Researcher: The target is the regulatory protein RecX from Eubacteriales: MMRRARDVQSPDLRTLSREELEEVYRKTLDLAAKLLSYRALSASALREKLIDKGCAEEAADYALAYLQEHGFQDDRKYAESTVRSYTRRGYGTLRIRQELRRRGIERDDADAVMEDCEPDLDAMLALLDKRLHGDLSDRKEVNKAVAALQRRGFLWEDIRRALNEYGASIDADFD

The starting design is a 68-residue minibinder: PSAEEQLEGFIQIFELYFGVNAKEMRKYIEYLNELGKSAEEKAELISKKYGMPEPFKNRLEEILKKME

This is the structural model for those sequences.
Amino acid sequence: MMRRARDVQSPDLRTLSREELEEVYRKTLDLAAKLLSYRALSASALREKLIDKGCAEEAADYALAYLQEHGFQDDRKYAESTVRSYTRRGYGTLRIRQELRRRGIERDDADAVMEDCEPDLDAMLALLDKRLHGDLSDRKEVNKAVAALQRRGFLWEDIRRALNEYGASIDADFD
Amino acid sequence: PSAEEQLEGFIQIFELYFGVNAKEMRKYIEYLNELGKSAEEKAELISKKYGMPEPFKNRLEEILKKME
Repeated sequence: MMRRARDVQSPDLRTLSREELEEVYRKTLDLAAKLLSYRALSASALREKLIDKGCAEEAADYALAYLQEHGFQDDRKYAESTVRSYTRRGYGTLRIRQELRRRGIERDDADAVMEDCEPDLDAMLALLDKRLHGDLSDRKEVNKAVAALQRRGFLWEDIRRALNEYGASIDADFD
Repeated sequence: PSAEEQLEGFIQIFELYFGVNAKEMRKYIEYLNELGKSAEEKAELISKKYGMPEPFKNRLEEILKKME
């Protein structure tokens, strides 16, 4: 199997004149900016795309360093945005960590952004109410609701807290 | 994607991941349009206002030229 980027391999920049080398770096940086203008990318993902498009590794590393110095590529900010987006969509800690890993975010950055992440209690309560309609008496239906929250990546201790809060709200309404 | 969609995508990426205020940026672009600025002039003014390095300014200019 052959792809155009793999057939080029890593172009040997040592054979280029100064003017040719400057042009390679400029074109690589222009391509990187174009790729980022379509979607945010982690450093590792952007590097992979540049190499797949035929850029030399040295040119890809130059482009990444340039963008990072100017604040236009930052894995910490990308991870923070990812956490906010997935939390808003009703996902829990385990699912969010999985997505950060899939996007190529290093463990240190993922750990840092997750340290202050609180599970979204309102999202859990909304799912519980949607499935249970204020009725905690049917054990099978409660178990199904718990499984749904687990599939969204919530930890059991957080689900248990949400169940307690949901039960308390039902009891207060009856009074 | 249309030039308008490319501009919106450009703005949204900068708001979401790079700290650009998209609402203010859209208003500024419309202001520059009302002043009759060329795509080149708009890209230069926008890039200076938001601190864009030259590769992003060049990309923005390309998009804006398609909208002229």

How does it sit?

Modeller: All structures and binding effects here are predictions, not experimental findings. In the binder's first helix, F10 rests on target S37, I13 on L36 and R39, and both F14 and F18 on F72. Binder P53, in a loop, lies against target Y66, H70 and F72. In the fourth helix, P55, F56 and R59 meet a target stretch running from L29 to S37, with F56 also reaching L67 and F72.

Researcher: What happens with P to W at binder position 55? The proline rests on target L29.

Modeller: That candidate ranks lower, so the starting design remains the working design. No reliable pose emerges. Tryptophan may be too bulky here, or the helix may miss proline's rigidity.

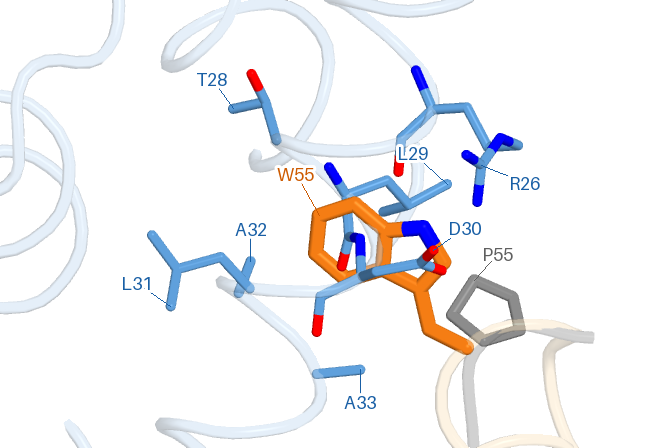
P to W at position 55 is overlaid on the earlier pose near target L29, with the old side chain gray, the new one orange and target residues blue. Dashes in these pictures mark polar contacts in a single prediction; the text follows the consensus of the predictions, so the two can differ.

Researcher: And F to R at binder position 56? The ring sits among target A33, L36, L67 and F72.

Modeller: Computed binding goes down, and the edit is dropped. The binder's placement becomes uncertain. These neighbours are nonpolar, so burying a charge among them is probably costly.

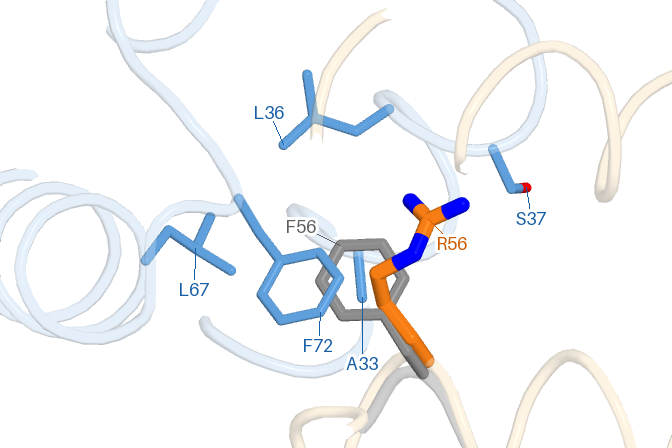
F to R at position 56 is overlaid on the earlier pose among target A33, L36, L67 and F72.

Researcher: Take L to Y at binder position 16 with P to I at 53. The leucine grazes target S81, and the proline lies against Y66, H70 and F72.

Modeller: The pair is predicted to boost binding and enters the working design. Binder Y16 brushes target K77 and S81, while I53 keeps the proline's partners. Isoleucine may fill that aromatic patch better, but neither edit can be credited separately.

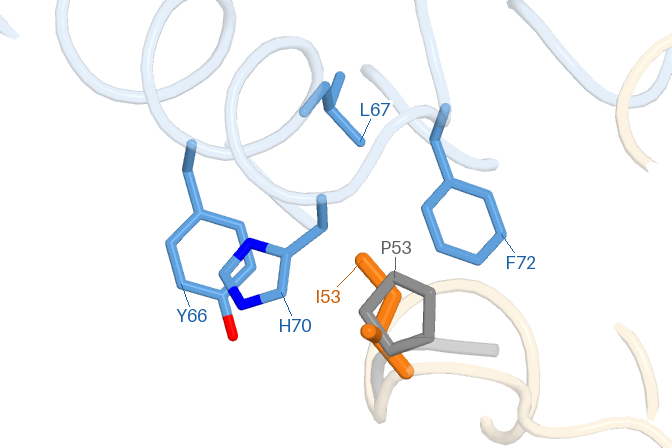
P to I at position 53 is shown with target Y66, L67, H70 and F72.

Researcher: What about F to V at binder position 56, in the pocket of target A33, L36, L67 and F72?

Modeller: It ranks far lower and is discarded. No convincing arrangement is found. Valine is nonpolar but short, and also less suited to a helix, so it probably leaves the pocket underfilled.

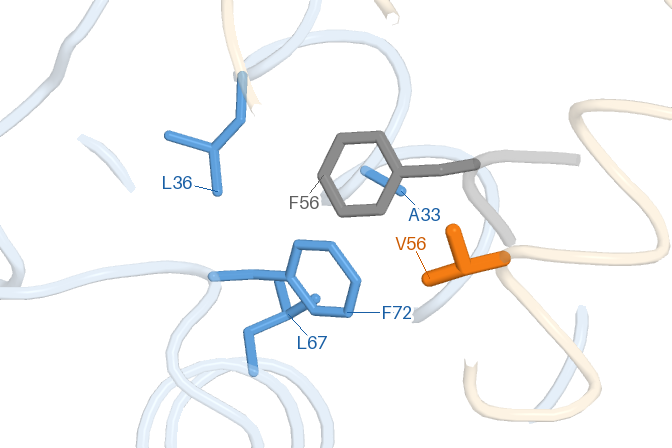
F to V at position 56 is shown with target A33, L36, L67 and F72.

Researcher: How does R to M at binder position 59 fare? The arginine hydrogen-bonds to target S37 and Y38, and lies against K34, another positive charge.

Modeller: The edit is predicted to destabilize the complex greatly, so arginine stays. The candidate has no dependable pose. Methionine removes the like charge but cannot supply those hydrogen bonds, which seem to matter more.

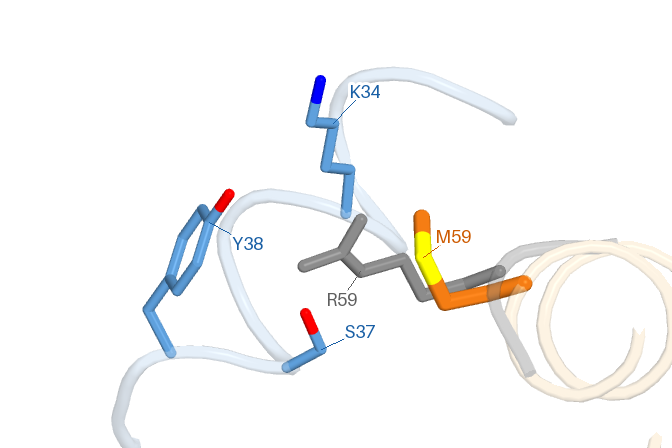
R to M at position 59 is shown with target K34, S37 and Y38.

Researcher: Consider Y to E at binder position 17 with F to L at 18. The tyrosine touches target A40 and has a backbone hydrogen bond with K77, while the phenylalanine meets G71 and F72.

Modeller: Together they are predicted to diminish binding, and neither is kept. Both new residues touch target F72, and the K77 bond survives, but their A40 and G71 contacts go. Binder I13 gains target L36, while binder F10 leaves S37. Reduced packing could be responsible, though the blame cannot be divided.

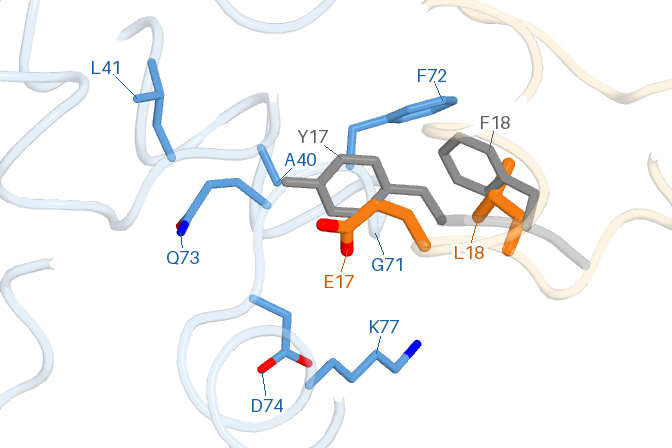
Y to E at position 17 and F to L at 18 are shown near target A40, G71, F72 and K77.

Researcher: And I to W at binder position 13 with F to M at 18? The isoleucine currently lies on target Y38 and R39, the phenylalanine on G71 and F72.

Modeller: This ranks lower, leaving the working design unchanged. The pose is unresolved. Tryptophan might crowd the target's surface, but the methionine could also contribute.

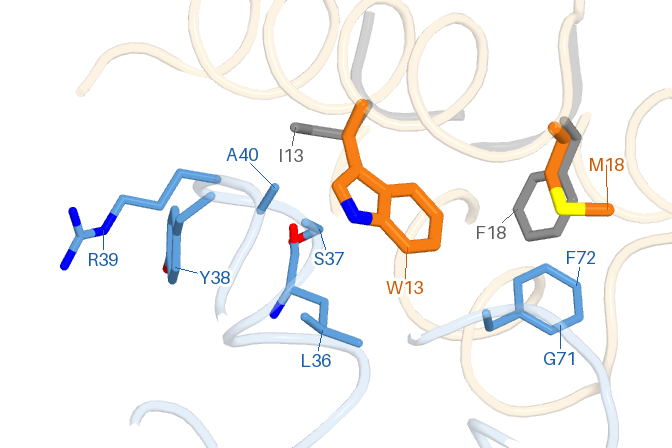
I to W at position 13 and F to M at 18 are shown near target Y38, R39, G71 and F72.

Researcher: What does I to Q at binder position 13 do, starting from those same contacts with target Y38 and R39?

Modeller: Computed binding goes up, and Q13 is carried forward. It lies against target S37 and R39 and hydrogen-bonds to the backbone of A40. Binder Y16 gains a backbone hydrogen bond with target K77, while binder F10 loses S37. The likely benefit is that glutamine's amide satisfies a backbone group in the target's loop, which isoleucine cannot do.

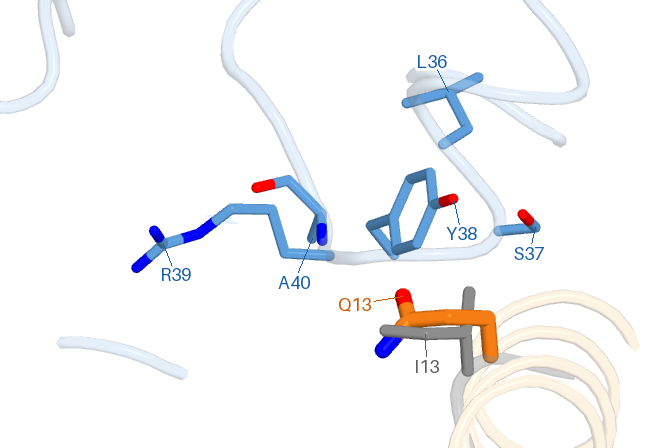
I to Q at position 13 is shown with target S37, Y38, R39 and A40.

Researcher: Take Y to F at binder position 17. The tyrosine now touches target F72, hydrogen-bonds to its backbone, and has a backbone hydrogen bond with K77.

Modeller: It ranks about the same, so tyrosine remains. The new ring rests on target A40 and Y78, the old hydrogen bonds vanish, and binder Y16 loses its bond with K77 too. New packing may offset those losses, or the bonds may contribute little.

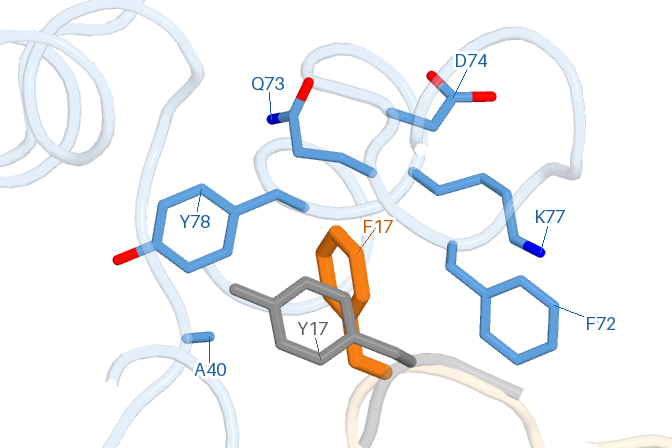
Y to F at position 17 is shown near target A40, F72, K77 and Y78, with the old binder overlaid on the new pose.

Researcher: What about F to M at binder position 14, where the ring leans on target F72?

Modeller: The edit is predicted to stabilize the complex and joins the working design. Yet M14 makes no consistent target contact, and binder Y16 loses its backbone bond with target K77. The contacts do not explain the gain.

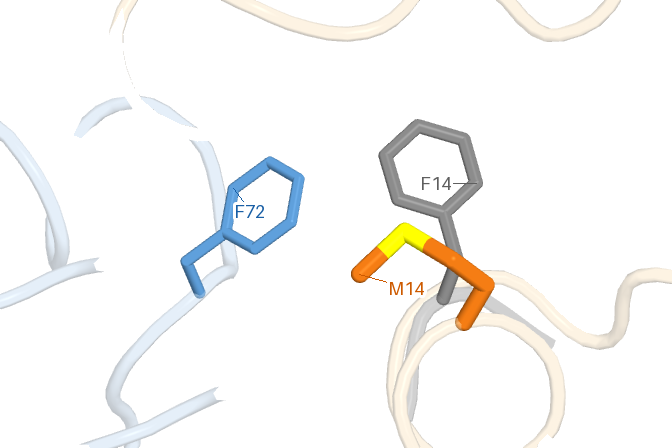
F to M at position 14 is shown beside target F72.

Researcher: And Y to N at binder position 17? In this working design, tyrosine touches target A40 and F72 and retains its backbone bond with K77.

Modeller: Computed binding is essentially unchanged, and the edit is not adopted. Asparagine only skims target A40 and K77. As with phenylalanine, this suggests that tyrosine's particular contacts are dispensable here.

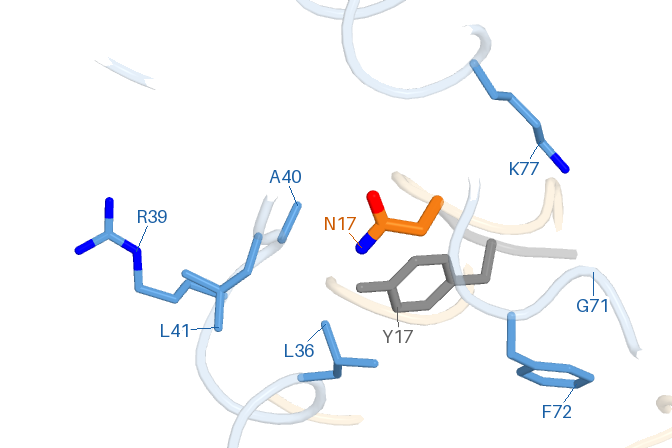
Y to N at position 17 is shown near target A40, F72 and K77.

Researcher: How about F to W at binder position 56, against target A33, L36, L67 and F72?

Modeller: That is predicted to diminish binding sharply, so phenylalanine stays. Tryptophan touches target L36, S37 and F72 but misses A33 and L67. The larger ring apparently cannot settle into the same pocket.

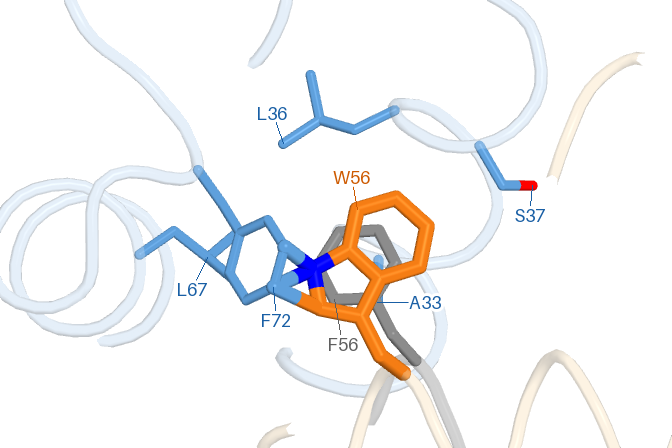
F to W at position 56 is shown with target A33, L36, S37, L67 and F72.

Researcher: What follows from Q to N at binder position 13? Glutamine now lies along target S37, Y38 and R39, hydrogen-bonding to the A40 backbone.

Modeller: The candidate ranks far lower and is set aside. Its position on the target is unclear. Asparagine has the same amide on a chain one carbon shorter, so it may fail to reach A40.

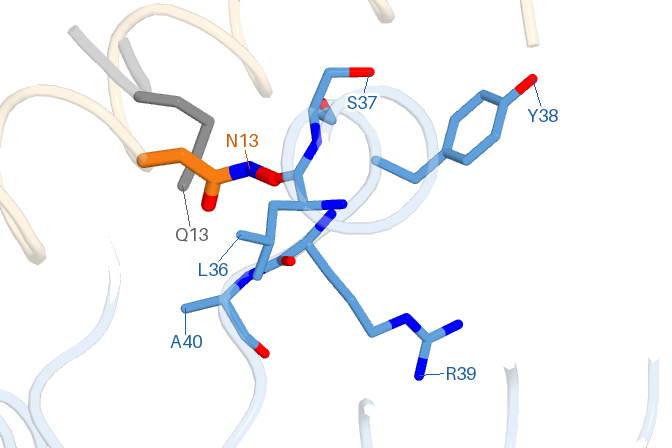
Q to N at position 13 is shown with target S37, Y38, R39 and A40.

Researcher: Consider Y to F at binder position 17 with F to Y at 56. The tyrosine contacts target A40, F72 and K77, and the phenylalanine contacts A33, L36, L67 and F72.

Modeller: Computed binding goes down steeply, and both edits are dropped. No trustworthy pose results. The edit at 17 makes little difference alone in an earlier working design, so suspicion falls on 56, where a hydroxyl would enter nonpolar surroundings. That edit is not isolated, however.

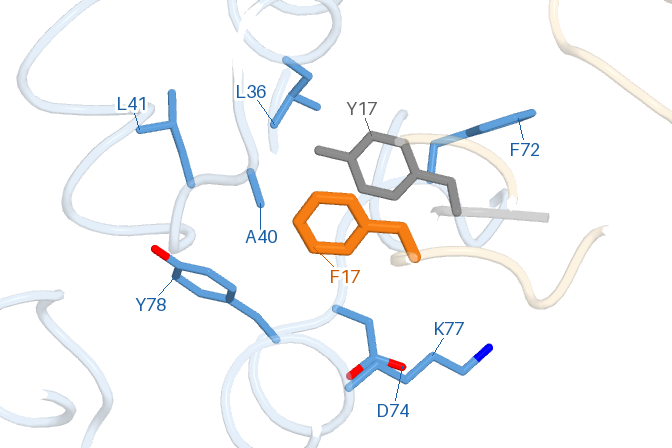
Y to F at position 17 is shown near target A40, F72, K77 and Y78.

Researcher: And F to A at binder position 18, whose ring rests on target F72?

Modeller: It is predicted to boost binding greatly and becomes part of the working design. Alanine has no lasting target contact. However, binder Y16 now packs against target K77 and regains its backbone bond there, while binder Y17 hydrogen-bonds to the backbone of target L36. Removing bulk probably lets the first helix seat better. The larger leucine and methionine appear only alongside other edits, so they offer no clean comparison.

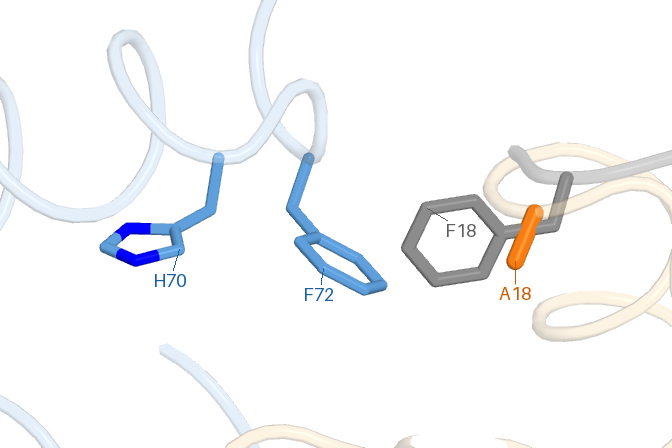
F to A at position 18 is shown near target H70 and F72.

Researcher: Which design ranks highest overall?

Modeller: That one, which ranks far higher than the start and has a confidently predicted interface. It carries Q13, M14, Y16, A18 and I53: PSAEEQLEGFIQQMEYYAGVNAKEMRKYIEYLNELGKSAEEKAELISKKYGMIEPFKNRLEEILKKME

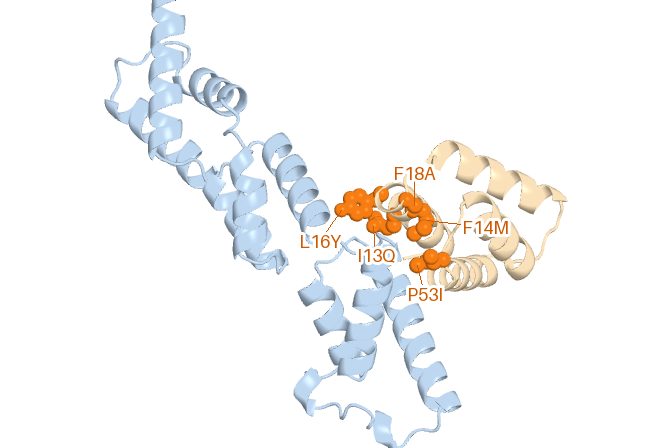
The final complex has the target pale blue, the binder pale orange and side chains that differ from the start as orange spheres.

Researcher: What does this target want from a binder?

Modeller: The predictions favor phenylalanine at binder position 56, filling the nonpolar pocket of target A33, L36, L67 and F72. They favor glutamine at 13, long enough to hydrogen-bond to the target's A40 backbone, and arginine at 59, bonding to target S37 and Y38.

Around target F72, they prefer less bulk: alanine at binder position 18 and methionine at 14, which does touch F72 in the final complex. Binder I53 covers the target's aromatic patch and Y16 meets target K77, though their benefit is known only jointly. Binder N58 hydrogen-bonds to target D30 and binder E62 forms a salt bridge with target K34, but no edit probes either. Binder position 17 tolerates phenylalanine or asparagine in the earlier designs.

The predictions argue against charge or a change of size at binder position 56, and probably a hydroxyl there too. They also disfavor a shorter amide at 13, losing the hydrogen bonds at 59, and tryptophan in place of proline at 55.